Q: The target is a DUF4404 family protein from Nevskiaceae.

Target sequence: MDRQRLHQDLTELRQELEGLPTDAEARQRLLALIRRIETRLDVPSAAESRESLVGGIDEAIAEFEVEHPRAALLLQRIVHTLSSMGI

Starting minibinder: SNNYTPAEIAYLKKYYQKKAEELSKILEKIIKETEKLGATEQDRLQIQLAKLFLEYLREAAEDDDINDAERRNKNLENLLKKMIARVERKKQ

Co-folded model of the target and the binder:
């Protein structure tokens, strides 16, 4: 259930990404962040620490919370789900 | 890591529970002022995000997860500052 919910939130986040200008650096940062989350989820011995990934998610939430609050909401749900899974 | 003593955890639990109540009152004021000035969809989504931060702060404090509580508290405080600034700009 947590993995299925997480994949759904990531799918919705990718949809929000499609609404950003294709040449925006914010779009590329969000895409890179999504890939980092997916790597941590799919690779048990991922090199990136949980603290580093959570920090990156928190930075993205702060970046998007004013102009793209739906993306910030999805990121906040994602970091919460990751915490509950101990990932 | 979570290297707090039991006494420190008990103190910080109460600290973050009190912070949650203080920030809840601030959020209530922001919601009322935002609605009075005419809430946009963006305003409503930011309010929803602030409510989610508050919910997770309360959960973290309940669970004695001090590091998560600190993170949720920082997120909520930063967002509330931005929302207050937005409300004040609308008044001018």
């Amino acid at each position: 259930m947590d993995r299925q919910r997480l994949h759904q939130d990531l799918t919705e986040l990718r949809q929000e990404l499609e609404g950003l200008p294709t040449d925006a650096e914010a779009r590329q940062r969000l895409l890179a962040l999504i890939r980092r989350i997916e790597t941590r989820l799919d690779v048990p011995s991922a090199a990136e620490s949980r603290e580093s990934l959570v920090g990156g998610i928190d930075e993205a939430i702060a970046e998007f919370e004013v102009e793209h609050p739906r993306a910030a909401l999805l990121l906040q749900r994602i970091v919460h789900t990751l915490s509950s899974m101990g990932i | 890591s979570n290297n707090y003593t039991p006494a420190e955890i008990a103190y910080l639990k109460k600290y973050y529970q009190k912070k949650a109540e203080e920030l809840s009152k601030i959020l209530e004021k922001i919601i009322k002022e935002t609605e009075k000035l005419g809430a946009t969809e963006q305003d409503r989504l930011q309010i929803q995000l602030a409510k989610l931060f508050l919910e997770y702060l309360r959960e973290a404090a309940e669970d004695d997860d001090i590091n998560d509580a600190e993170r949720r508290n920082k997120n909520l405080e930063n967002l509330l500052k931005k929302m207050i600034a937005r409300v004040e700009r609308k008044k001018q």

A: All structures and binding effects here come from computer predictions of the interface, not from measurement.

Q: What happens when the binder takes Q42S, L45F, L49F and F53L?

A: Predicted affinity decreases sharply. In the starting binder's second helix, Gln42 hydrogen-bonds to the target's Val66 backbone, Leu45 rests on Pro69, Leu49 sits among Glu65, Ala72, Leu73 and Gln76, and Phe53 meets Ile61 and Gln76. The mutant has no reliable placement. The new rings may crowd the interface, but no mutation can be singled out.

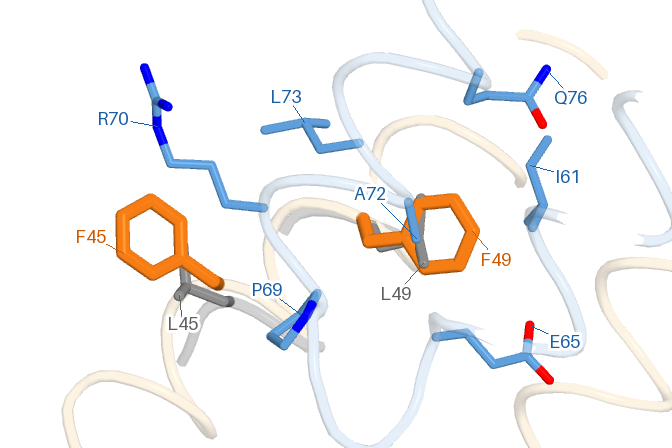
L49F and L45F near target Pro69, Ala72 and Leu73, with old side chains gray, new ones orange and target residues blue. Throughout, dashed lines are the polar contacts of just the one model drawn; the discussion ignores those that don't recur across predictions.

Q: What about K82N, in the third helix?

A: It outperforms the start in silico and becomes the template. Lys82 forms a salt bridge with target Glu65 and a hydrogen bond to the Ala62 backbone, whereas the shorter Asn82 only packs against Val66. Binder Leu49, Phe53 and Arg72 gain packing, so a shift in fit may explain the benefit.

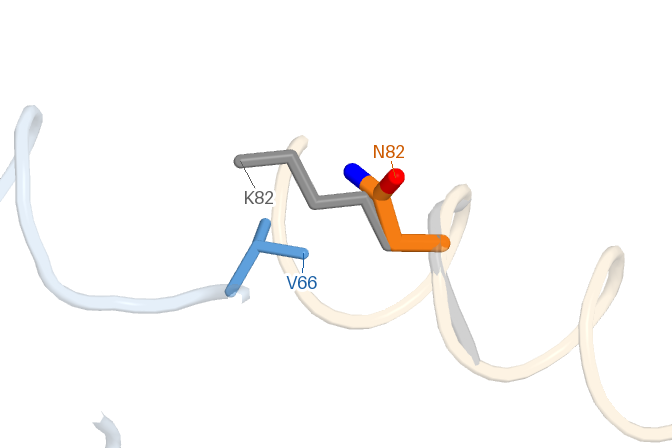
K82N beside target Val66, with the old binder superimposed on the new pose.

Q: And L79H on that template?

A: It comes out far behind in the prediction. Leu79, in the third helix, only grazes target Glu65, which does little to explain why the histidine mutant has no dependable pose.

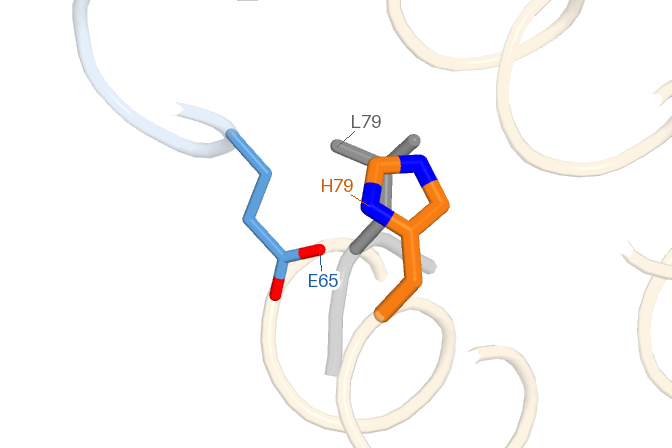
L79H beside target Glu65.

Q: How does R72N fare?

A: It is predicted to bind much worse. In the third helix, Arg72 pairs with target Asp58 and both packs against and hydrogen-bonds to Gln76. Asparagine retains just the hydrogen bond, suggesting that arginine's reach and charge matter in this template.

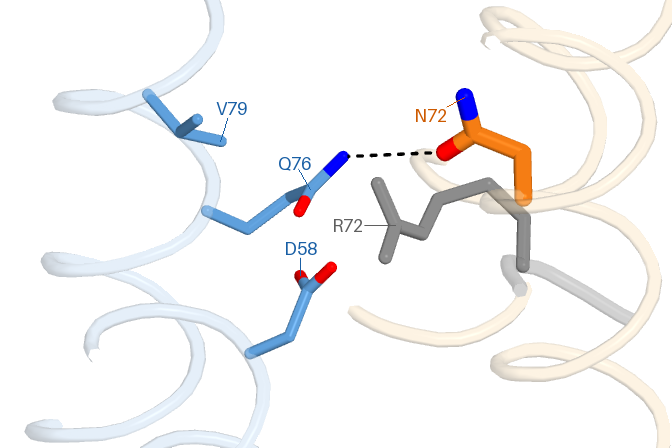
R72N with target Asp58, Gln76 and Val79.

Q: What does L52V do?

A: It is predicted to impair binding severely. Leu52 lies against target Leu73 and Gln76, and with valine the docking becomes uncertain. Valine is shorter and less suited to helices, so either packing or helix stability could suffer.

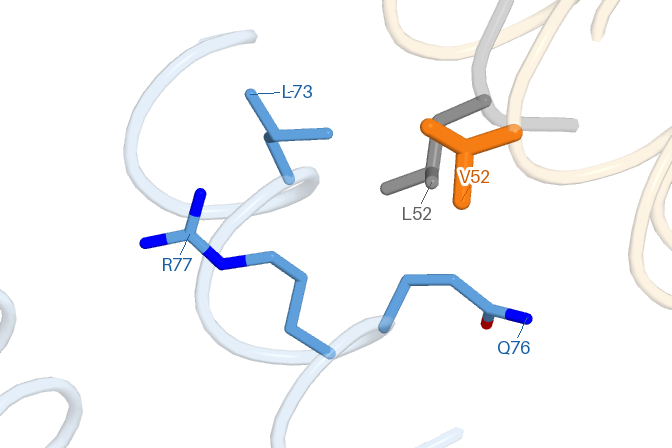
L52V facing target Leu73, Gln76 and Arg77.

Q: Suppose Q48F, F53S and R72N come together?

A: The mutant underperforms badly in silico. Binder Gln48 touches target Leu73, while Phe53 covers Ile61, Glu65 and Gln76, a span serine is unlikely to match. No clear pose emerges, though R72N, already costly alone, could account for the drop.

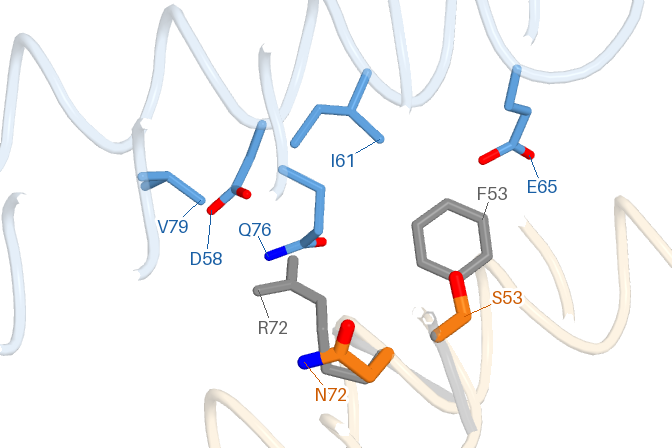
F53S and R72N overlaid on the template's pose, near target Asp58, Ile61 and Gln76.

Q: And Q48L, L52T and R72E?

A: Predicted affinity decreases steeply, and the binder finds no convincing position. Threonine shortens the side chain facing target Leu73 and Gln76, and glutamate would put a negative charge near Asp58. Either could hurt, and Q48L's share is unknown.

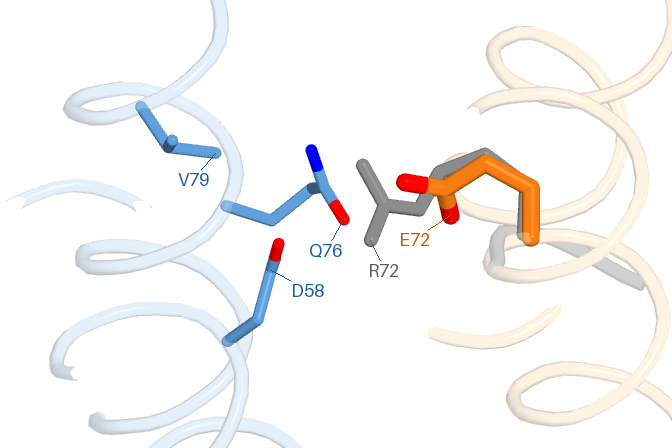
R72E overlaid on the template's pose, with target Asp58, Gln76 and Val79.

Q: What comes of Q46V, Q48I and E59G?

A: This mutant is predicted to bind far worse, with its placement unresolved. All lie in the second helix, where Gln46 hydrogen-bonds to the target's Val66 backbone, Gln48 touches Leu73 and Glu59 hydrogen-bonds to His80. None of the replacements has a polar side chain, and all could weaken the helix.

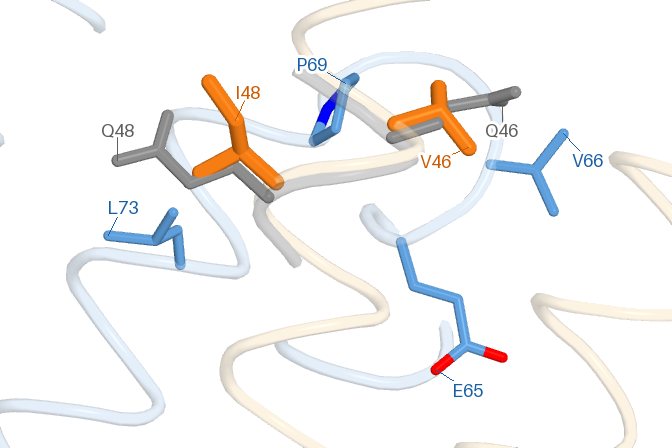
Q46V and Q48I overlaid on the template's pose, near target Val66, Pro69 and Leu73.

Q: How about L45G?

A: It falls well behind in the prediction. Leu45 leans on target Pro69 and Arg70, and glycine has no side chain to offer them. The mutant's uncertain pose suggests that this template relies on that packing or on a firm helix there.

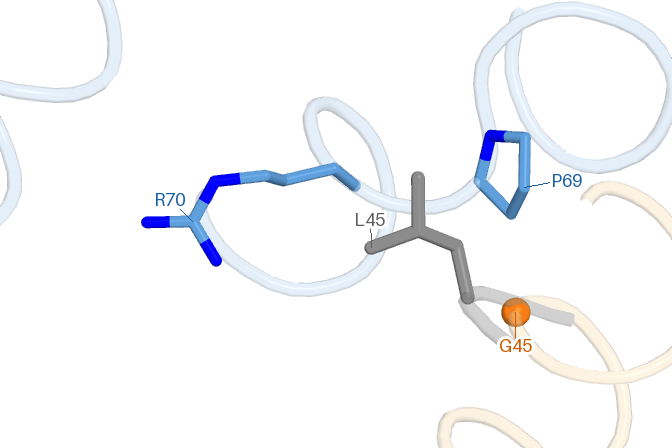
L45G beside target Pro69 and Arg70.

Q: And Q46L?

A: Predicted affinity decreases greatly, and no trustworthy pose remains. Leucine might still pack on target Pro69, but its side chain cannot replace Gln46's hydrogen bond to the Val66 backbone. This position probably needs a donor.

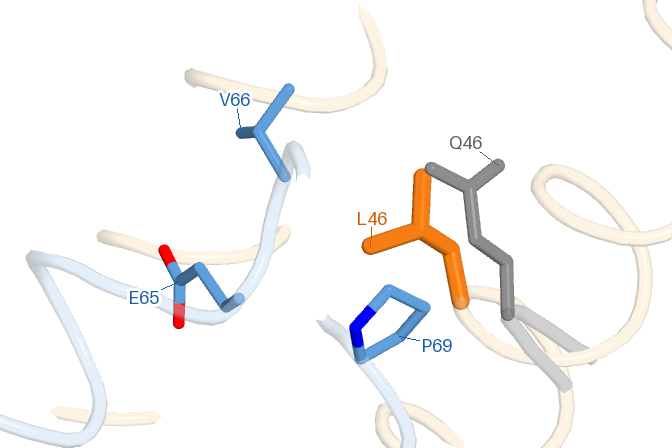
Q46L with target Glu65, Val66 and Pro69.

Q: What about Q48E, N75L and L76F?

A: Together they underperform heavily in silico. Glu48 still touches target Leu73, and binder position 76 makes no lasting contact either way. Position 75 trades a hydrogen bond to target Glu65 for packing on Asp58 and Ile61, while binder Arg72 loses its bridge to Asp58. Those polar losses may be responsible.

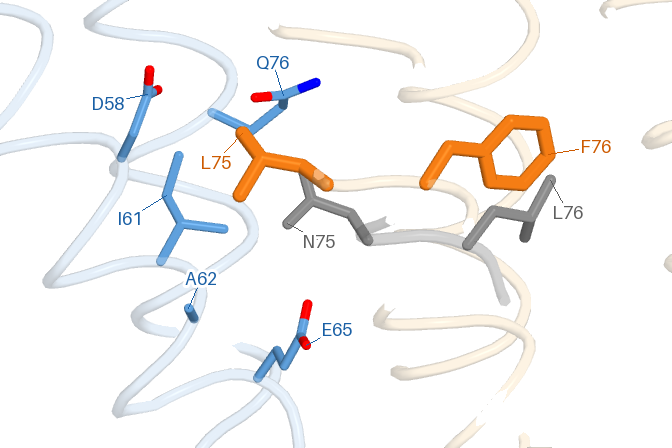
N75L and L76F with target Asp58, Ile61 and Glu65.

Q: What is the effect of N2K, F53K, D65K and N82K?

A: Predicted affinity increases, and this becomes the template. Where Phe53 only packed, Lys53 forms a salt bridge with target Glu65 and a hydrogen bond to Gln76. The restored Lys82 also pairs with Glu65. In the binder's loops, Lys2 makes no stable contact and Lys65 just brushes target Ser83. Positive charge plausibly suits this acidic patch, although the effects cannot be separated and Lys82 earlier trailed asparagine.

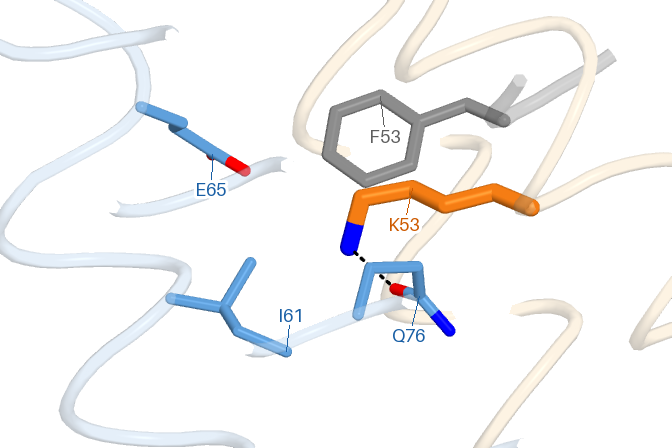
F53K with target Ile61, Glu65 and Gln76.

Q: And L45G, N75G and L79H on this template?

A: The combination is predicted to improve binding and is carried forward. Gly45 gives up most packing on target Pro69 and Arg70, and Gly75 loses a hydrogen bond to Asp58. However, His79 adds a hydrogen bond to leucine's packing on Glu65, and binder Gln42 and Gln46 regain bonds to the Val66 backbone. L45G and L79H each did badly alone on the earlier template, so their effects apparently depend on the surrounding residues.

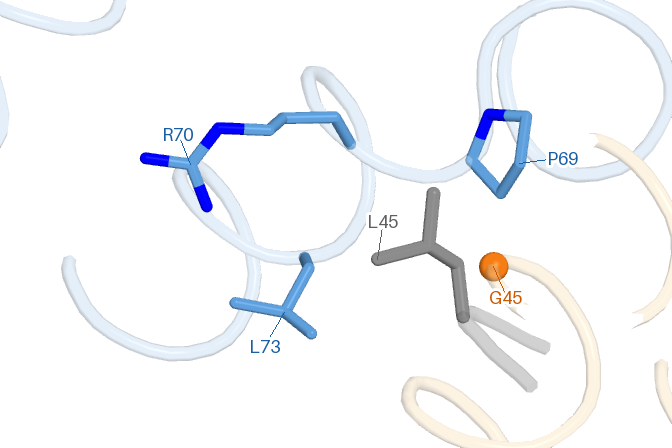
L45G near target Pro69, Arg70 and Leu73.

Q: How do Q46W, L52E and R72D fare?

A: They are predicted to bind much worse. Trp46 still hydrogen-bonds to the target backbone, and position 72 is now peripheral with either residue. Glu52 gains a salt bridge to target Arg77 but loses leucine's packing on Gln76 and Arg77, while binder Glu59 lets go of His80. The new bridge perhaps cannot repay those losses.

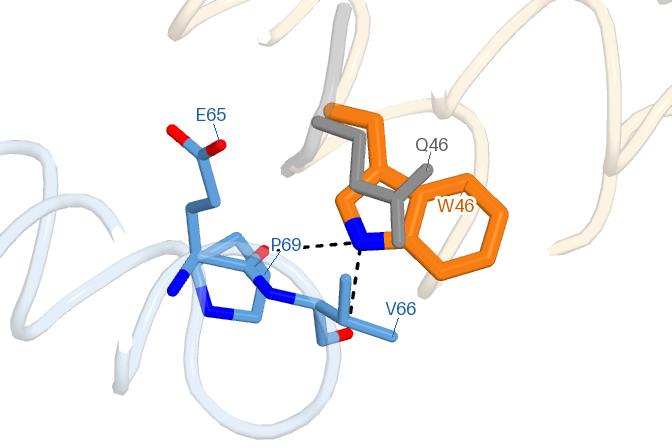
Q46W with target Glu65, Val66 and Pro69.

Q: What about L49A, R71L and H79T?

A: They leave the mutant far behind in the prediction, without a settled pose. Alanine would underfill Leu49's site by target Ala72 and Leu73, leucine cannot reproduce Arg71's bridge to Asp58, and threonine may not reach Glu65 as His79 does. Any of these could contribute.

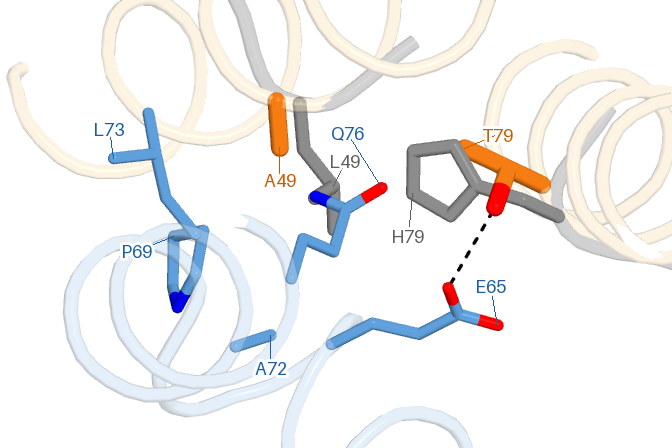
L49A and H79T with target Glu65, Ala72, Leu73 and Gln76.

Q: And Q42A, L52Y, E59D and R71Y?

A: These are predicted to impair binding greatly, leaving the docking in doubt. The binder gives up the side chains that bond to the target's Val66 backbone and Asp58, and shortens the one reaching His80. Tyr52 may also be too bulky against target Leu73, Gln76 and Arg77.

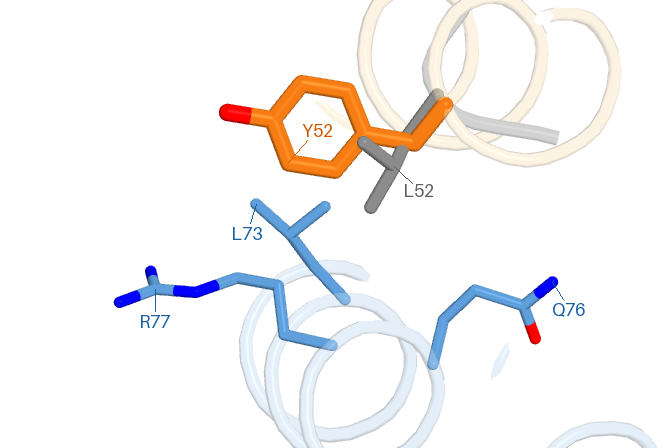
L52Y facing target Leu73, Gln76 and Arg77.

Q: What does Q46R do?

A: Predicted affinity is essentially unchanged, so the template stays. Arginine preserves the hydrogen bond to the target's Val66 backbone and the packing on Val66 and Pro69, while binder Gln42 switches to the Glu67 backbone. That fits a need for a donor at position 46.

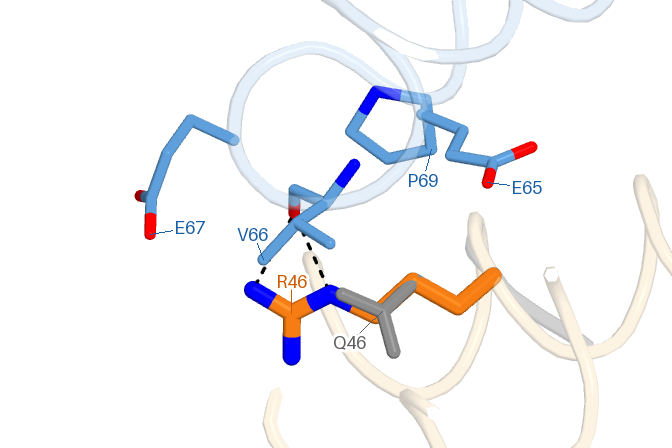
Q46R with target Glu65, Val66, Glu67 and Pro69.

Q: Which design is best overall?

A: The template carrying N2K, L45G, F53K, D65K, N75G and L79H, with Lys82 restored. It has a confidently modelled interface and is predicted to bind far better than the start.

Its sequence: SKNYTPAEIAYLKKYYQKKAEELSKILEKIIKETEKLGATEQDRGQIQLAKLKLEYLREAAEDDKINDAERRNKGLENHLKKMIARVERKKQ

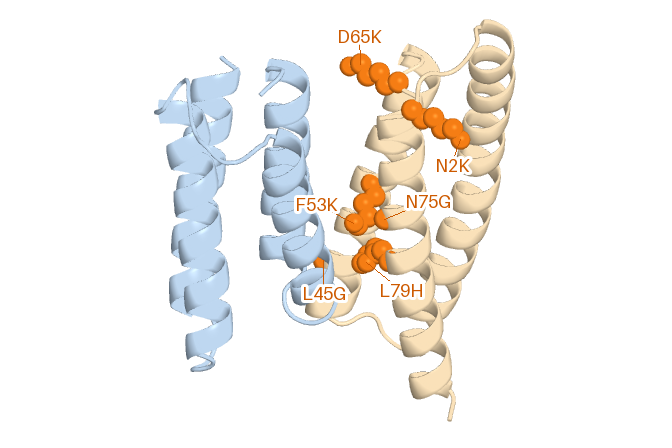
The final complex, with the target pale blue, the binder pale orange and side chains that differ from the start as orange spheres.

Q: What does this target want from a binder?

A: The predictions favor a leucine core surrounded by polar partners. Binder Leu49 and Leu52 cover the target around Leu73 and Gln76, with Tyr56 and Glu59 extending to His80. Hydrogen-bond donors at binder positions 42 and 46 meet the backbone near target Val66, with glutamine or arginine serving at 46. Binder Lys53, His79 and Lys82 surround target Glu65, and Arg71 pairs with Asp58, though their individual benefits are not established.

The predictions disfavor leucine at binder position 46, valine at 52 and, in the earlier template, asparagine at 72. Combinations that resize the core leucines or replace Arg71 also fare poorly. Glycine at 45 and histidine at 79 are favored only together with the accompanying mutations.